# Side-chain changes in a minibinder against a Larsenimonas sugar epimerase/dehydratase

The target was a nucleoside-diphosphate sugar epimerase/dehydratase from Larsenimonas, or possibly one domain of it. The site combined loops with parts of helix and strand, and carried both aromatic and acidic side chains.

Target sequence: MIKRLLNRLKTGPRPAHSTRLRLIICGSDAAHYSLLSALKGRYDVVALITTDPWQRGTTLEGVPLHYPSEVPALWQRFKVDRLVICTQGDQSVIEQATPARSTPFLWAWGSELDTASSESH

Starting minibinder, 75 residues: NPPALSPEVERTIRRFMARYNALKLGKARAKLKLKKAGGEEAERLRRKLRRLEKELGEMAEEAEKFQEIGSEYLQ

The two are predicted to dock like this:
């Protein structure tokens, strides 16, 4: 009994170190919700961005909602790889809330990530 | 500086806004499913979307007022 239990612990699958890109989705409108659903199986979405004070601090499908001004701290803390946008306005909202940075963000269009595969060149 | 909202008022607004945002999520999810649906499933999803849109429309005026209140009274 105890020996079999210990073997299950030792031989169980180990989670791989995450090689998934870590993302922030820059918005909380319908398009961003659809994008979260499409990307969550292939990427590690660590936050969504909202300007709605009643949404801030809540979660959506386990993903926390943060203000645009919190992006620099999230970027550094979670080692975020990309800020993901659906429109140019999404980028403008973040840029207006985070002026005077020495470290540039890396951006991606949600549509580009939605069509990508982990094995494509 | 406007005065802080009473905890009771804030809790009431948070409950309303949580429902409003959950309905918005439900609408987004139904639209996504509709892209892939046909036949009777598509008709069911269209009826669900009409119902969600009606309820969101009924809540919209209060939701806008509460968003303005949140912008004035919350961080």

In the starting model, binder Leu5, Ile13, Arg14, Met17 and Leu74 gathered around target Trp54, which also shared a backbone hydrogen bond with binder Phe66. The binder's first helix ran on past target Gln55, Tyr33, Leu60, Ala30 and Glu61, while its second helix met target Asp52.

All structures and effects described here were computed, not measured in an experiment. Each candidate was built from the best design so far, called the working design, and compared with it. Every change was in the binder.

## Ala28Leu

The predicted effect of Ala28Leu on binding was detrimental. Alanine, in the first helix, rested against target Ala30. Leucine kept that contact and also reached target Asp29, so it may have been crowding the site or keeping water away from a carboxylate. The starting sequence remained the working design.

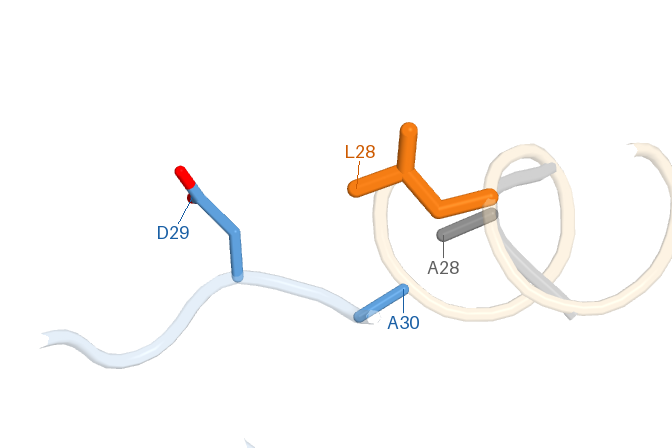
Ala28Leu beside target Asp29 and Ala30, with the old binder laid onto the new pose; the old side chain is gray, the new one orange and the target residues blue. Only one of the repeated predictions is pictured each time, with dashes for its possible hydrogen bonds; only those that persist from model to model count as bonds in the text.

## Ala28Leu and Phe66Leu

With Ala28Leu and Phe66Leu together, the computed binding outlook was strongly negative. The binder could no longer be placed reliably, so there were no new contacts to read. The pair did worse than Ala28Leu alone, suggesting that the ring of Phe66, in the second helix, helped set up the backbone hydrogen bond with target Trp54.

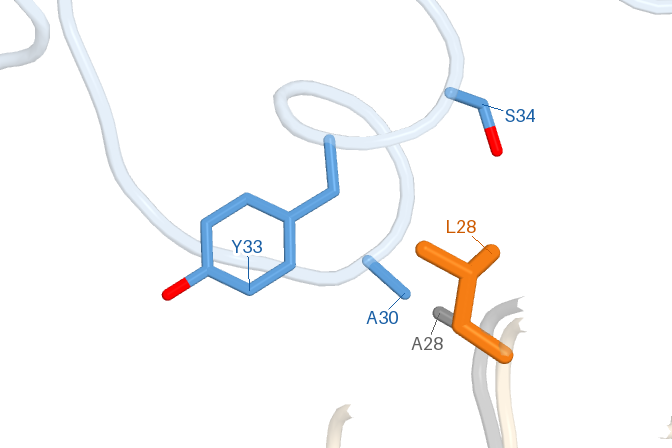
Ala28Leu with target Ala30, Tyr33 and Ser34.

## Asn21Tyr and Gln67Arg

The binder was changed by Asn21Tyr and Gln67Arg, and what followed was a large predicted enhancement of binding. In the first helix, Asn21 had leaned on target Gln55. Tyrosine kept that contact and extended to target Asp52, packing against it and forming a hydrogen bond. In the second helix, Arg67 stayed against Asp52 but lacked the hydrogen bond that glutamine had made.

A hydroxyl donor and a nearby positive charge plausibly suited the aspartate, although the gain could not be assigned to either change alone. Both entered the working design.

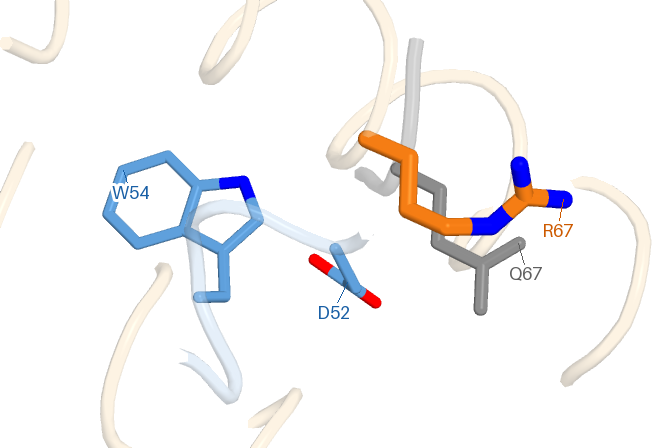
Gln67Arg with target Asp52 and Trp54.

## Leu5Gly and Leu74Tyr

The modelled effect of Leu5Gly with Leu74Tyr on binding was severely detrimental. These leucines sat in loops near opposite ends of the chain, and both touched target Trp54. Glycine lost its hold on the target, while Tyr74 still lay against target Pro53 and Trp54. Removing nonpolar cover from the tryptophan was one likely cost, though the bulkier tyrosine may have contributed.

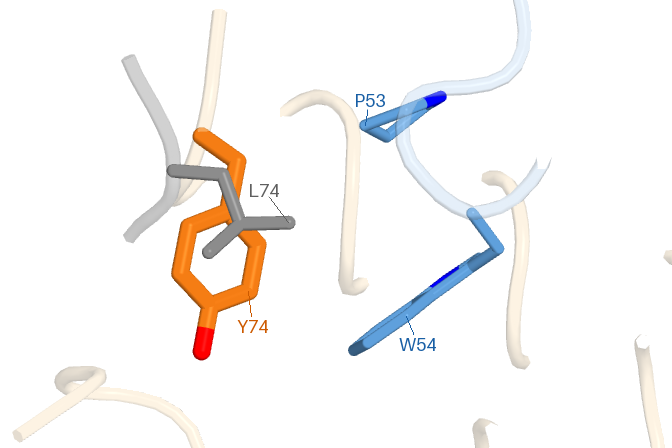
Leu74Tyr with target Pro53 and Trp54.

## Leu5Phe and Leu74Phe

For Leu5Phe with Leu74Phe, the predicted binding outlook was negative. Both rings kept the partners the leucines had, but binder Glu10 lost its contact with target Trp54. The larger, flatter side chains may have disturbed their neighbours, a reminder that shape matters in a nonpolar cluster. The leucines stayed.

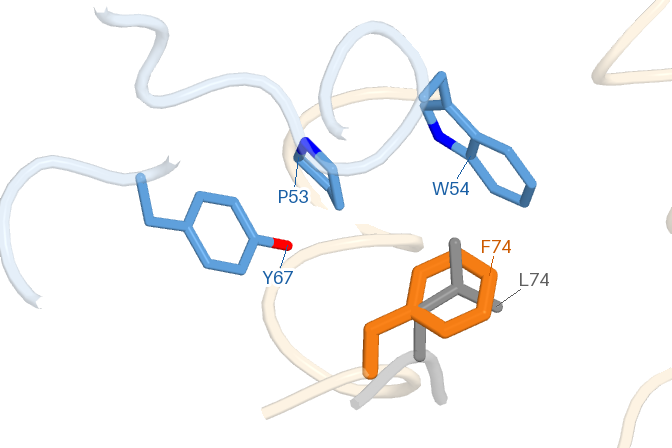
Leu74Phe with target Pro53, Trp54 and Tyr67.

## Ser71Ala

Changing the binder by Ser71Ala had essentially no net effect on computed binding. This second-helix residue only grazed target Pro53, with or without its hydroxyl, so that group apparently did little at the interface. The change was not kept.

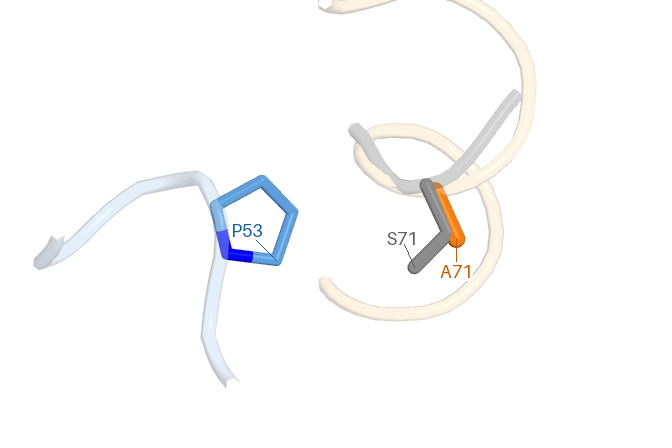
Ser71Ala with target Pro53.

## Met17Gly

The expected effect of Met17Gly on binding was highly detrimental. Methionine had pressed against target Trp54 from the first helix, and without it no dependable bound arrangement emerged. Glycine offers no side chain to cover an aromatic ring and also destabilizes helices, so either effect could have been responsible.

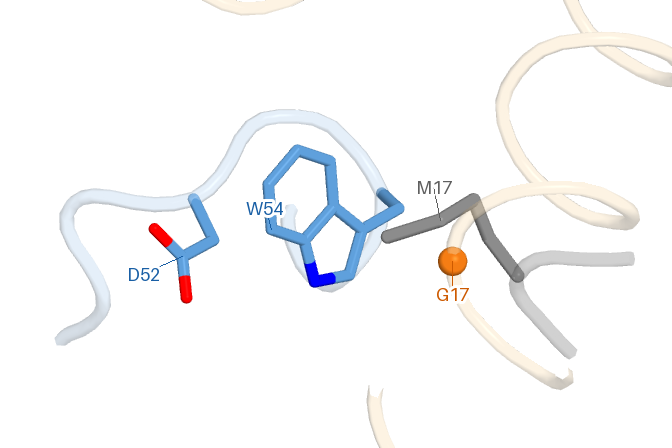
Met17Gly with target Asp52 and Trp54.

## Arg67Phe

The modelled binding outlook for Arg67Phe was very poor. Arginine had lain against target Asp52, whereas this candidate's position on the target was uncertain. A rigid, nonpolar ring probably made a worse neighbour for the carboxylate than the flexible, polar arginine.

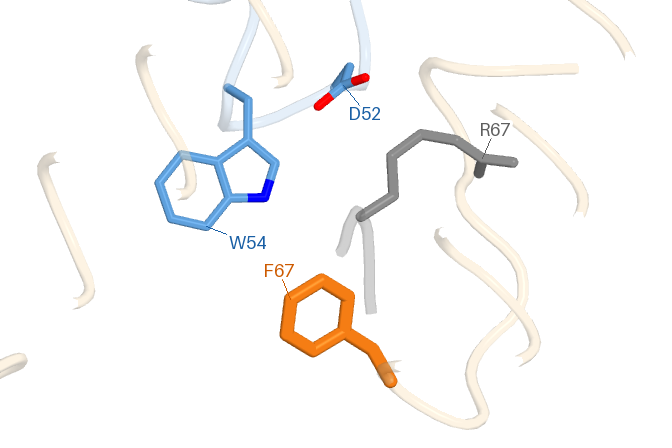
Arg67Phe with target Asp52 and Trp54, the candidate laid onto the earlier design's pose.

## Tyr21Glu and Leu74Ala

The binder received Tyr21Glu and Leu74Ala, and a large impairment of predicted binding followed. Tyr21 had engaged target Asp52 and Gln55, and Leu74 had covered target Pro53 and Trp54. The new complex was too uncertain to inspect. Charge repulsion and lost packing were both plausible causes, and this candidate could not separate them.

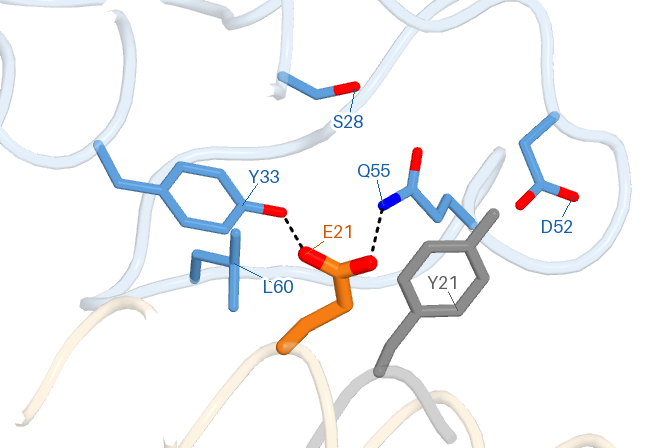
Tyr21Glu with target Ser28, Tyr33, Asp52, Gln55 and Leu60.

## Arg29Val and Arg67Val

The computed effect of Arg29Val with Arg67Val on binding was unfavorable. In the first helix, Arg29 had rested on target Tyr33 and formed a salt bridge with target Glu61, and valine kept neither contact. Val67 still touched target Asp52. Removing positive charges from beside acidic residues probably hurt, as might valine's modest helix propensity. Both arginines were retained.

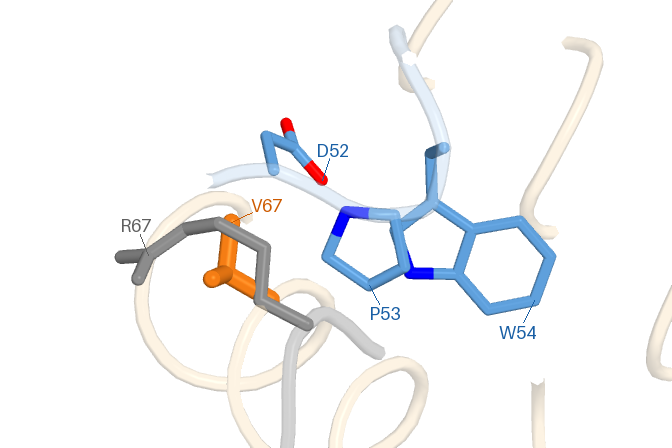
Arg67Val with target Asp52, Pro53 and Trp54.

## Lys24Met

For Lys24Met, the expected binding outlook was negative. Lysine, in the first helix, had only brushed target Asp29. Methionine settled against target Asp29, Ala30 and Tyr33, but binder Leu32 came away from target Ser34. The added packing apparently did not repay that loss and the removal of a positive charge near the aspartate.

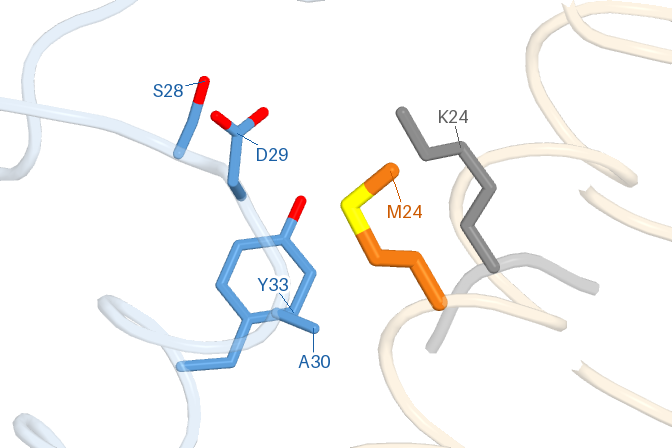
Lys24Met with target Ser28, Asp29, Ala30 and Tyr33.

## Gly70Ala and Leu74Lys

After the binder was changed by Gly70Ala and Leu74Lys, modelled binding was greatly impaired. Gly70, in the second helix, had scarcely reached target Pro53 and Trp54, and alanine made fuller contact with both. Lys74, however, gave up leucine's contacts with the same pair. A charged side chain probably suited this nonpolar patch badly, although crowding by the new methyl group could not be excluded.

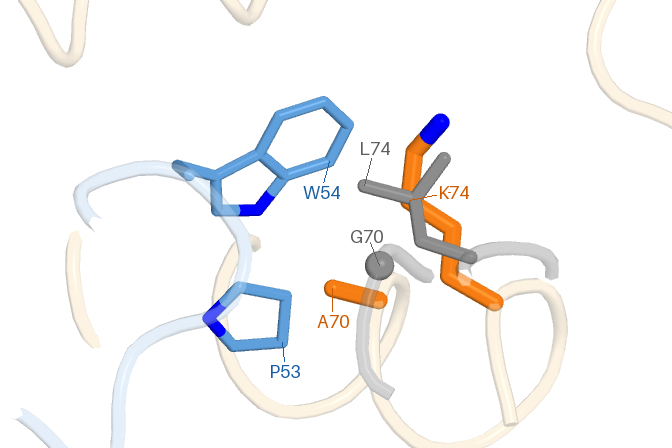
Gly70Ala and Leu74Lys with target Pro53 and Trp54.

## Tyr21Glu

The predicted effect of Tyr21Glu alone on binding was strongly detrimental. No trustworthy complex emerged even with binder Leu74 intact, so this change was damaging by itself. It removed the ring and hydroxyl that had engaged target Asp52, and presumably brought one negative charge close to another.

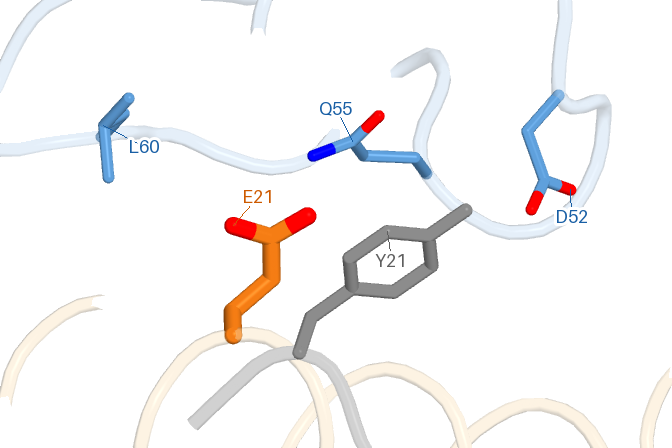
Tyr21Glu with target Asp52, Gln55 and Leu60, the candidate laid onto the earlier design's pose.

## Phe66His

The computed binding outlook for Phe66His was strongly negative. Phenylalanine had shared a backbone hydrogen bond with target Trp54, but with histidine the binder found no convincing placement. A backbone contact could not by itself explain this sensitivity to the side chain. Since the earlier candidate with leucine here also fared badly, the large nonpolar ring may have been supporting the binder's own fold.

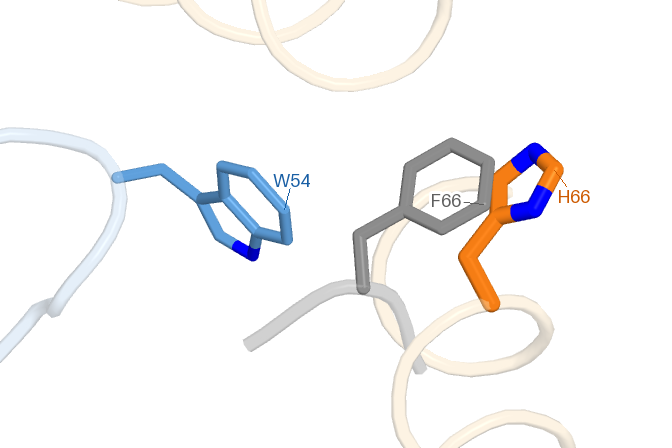
Phe66His with target Trp54, the candidate laid onto the earlier design's pose.

## Leu25Tyr

The binder was changed by Leu25Tyr, and an enhancement of predicted binding followed. Leucine, in the first helix, had sat against target Tyr33 and Leu60. Tyrosine preserved both contacts, reached target Ser28, and formed hydrogen bonds to the Ser28 backbone and to target Gln55.

The ring seemed to take over leucine's packing role while delivering a hydroxyl to polar partners, which would offset the cost of taking that group out of water. Leu25Tyr joined the working design.

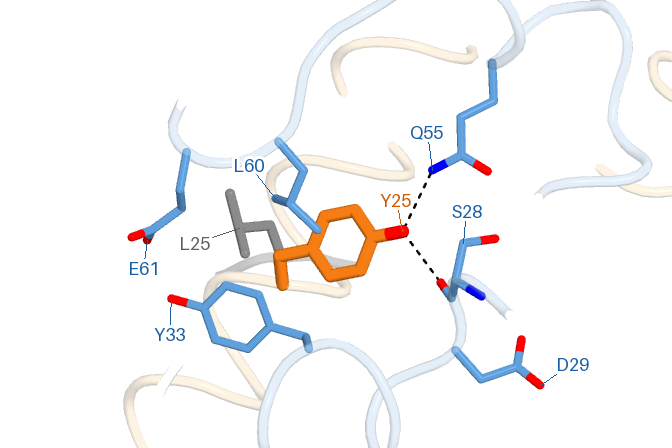
Leu25Tyr with target Ser28, Asp29, Tyr33, Gln55, Leu60 and Glu61.

## Lys65Ile and Ser71His

The modelled effect of Lys65Ile with Ser71His on binding was about neutral. Both sat in the second helix, where position 65 had no lasting contact with the target before or after. Histidine leaned more fully on target Pro53 than serine had, with no evident benefit. Neither change was kept.

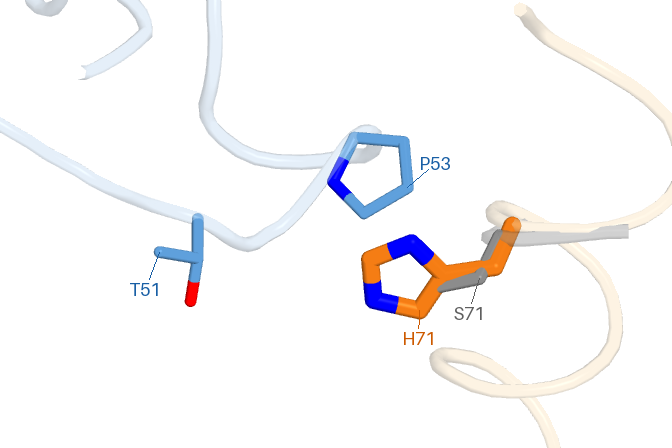
Ser71His with target Thr51 and Pro53.

## Gly57Ala

For Gly57Ala, the expected binding outlook was roughly neutral. Neither glycine nor alanine engaged the target from this second-helix position. Alanine generally favors a helix more than glycine does, but any such advantage did not show, and the working design stayed as it was.

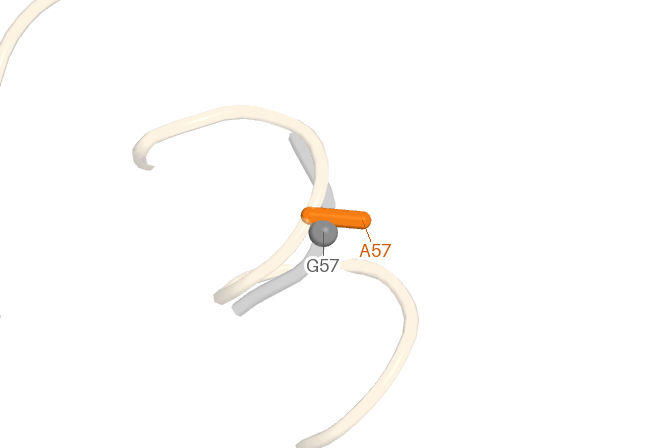
Gly57Ala, with no target residue near enough to be drawn.

## The final design

The best design carried Asn21Tyr, Leu25Tyr and Gln67Arg. Its predicted binding was far better than that of the starting minibinder, and its interface was modelled with confidence.

Final sequence: NPPALSPEVERTIRRFMARYYALKYGKARAKLKLKKAGGEEAERLRRKLRRLEKELGEMAEEAEKFREIGSEYLQ

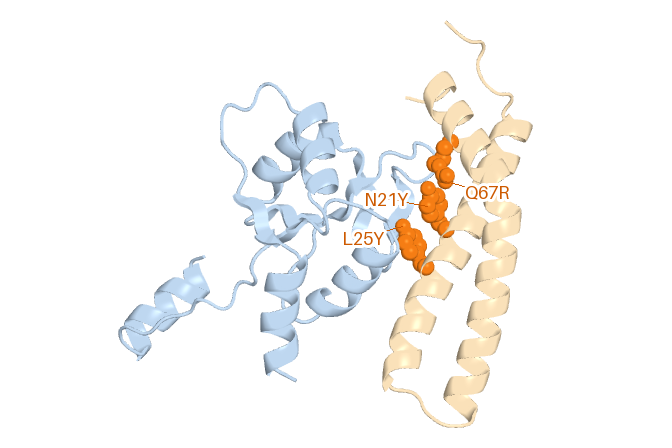
The whole final complex, with the target pale blue, the binder pale orange and the side chains that differ from the start as orange spheres.

## What this target wants from a binder

The predictions favored close nonpolar cover for target Trp54 and Pro53, supplied in part by binder Leu5, Met17 and Leu74, with phenylalanine kept at position 66. Candidates that shortened those three side chains, swapped the leucines for aromatic rings or put a charge at 74 all did worse, though most involved paired changes. Binder Glu10, Ile13 and Arg14 also lined the tryptophan but were never varied.

Farther along the first helix, the models favored tyrosines that both packed and hydrogen bonded: binder Tyr21 with target Asp52, and binder Tyr25 over target Tyr33 and Leu60, bonding to Ser28 and Gln55. They also favored positive side chains near the target's acids. In the final model, binder Lys24 and Arg29 formed salt bridges with target Asp29 and Glu61, respectively, and binder Arg67 lay against target Asp52.

The things to avoid in the binder, by these predictions, were an acid at 21, extra bulk at 28 and nonpolar replacements for those positive residues. The changes tried at 57, 65 and 71 made little difference.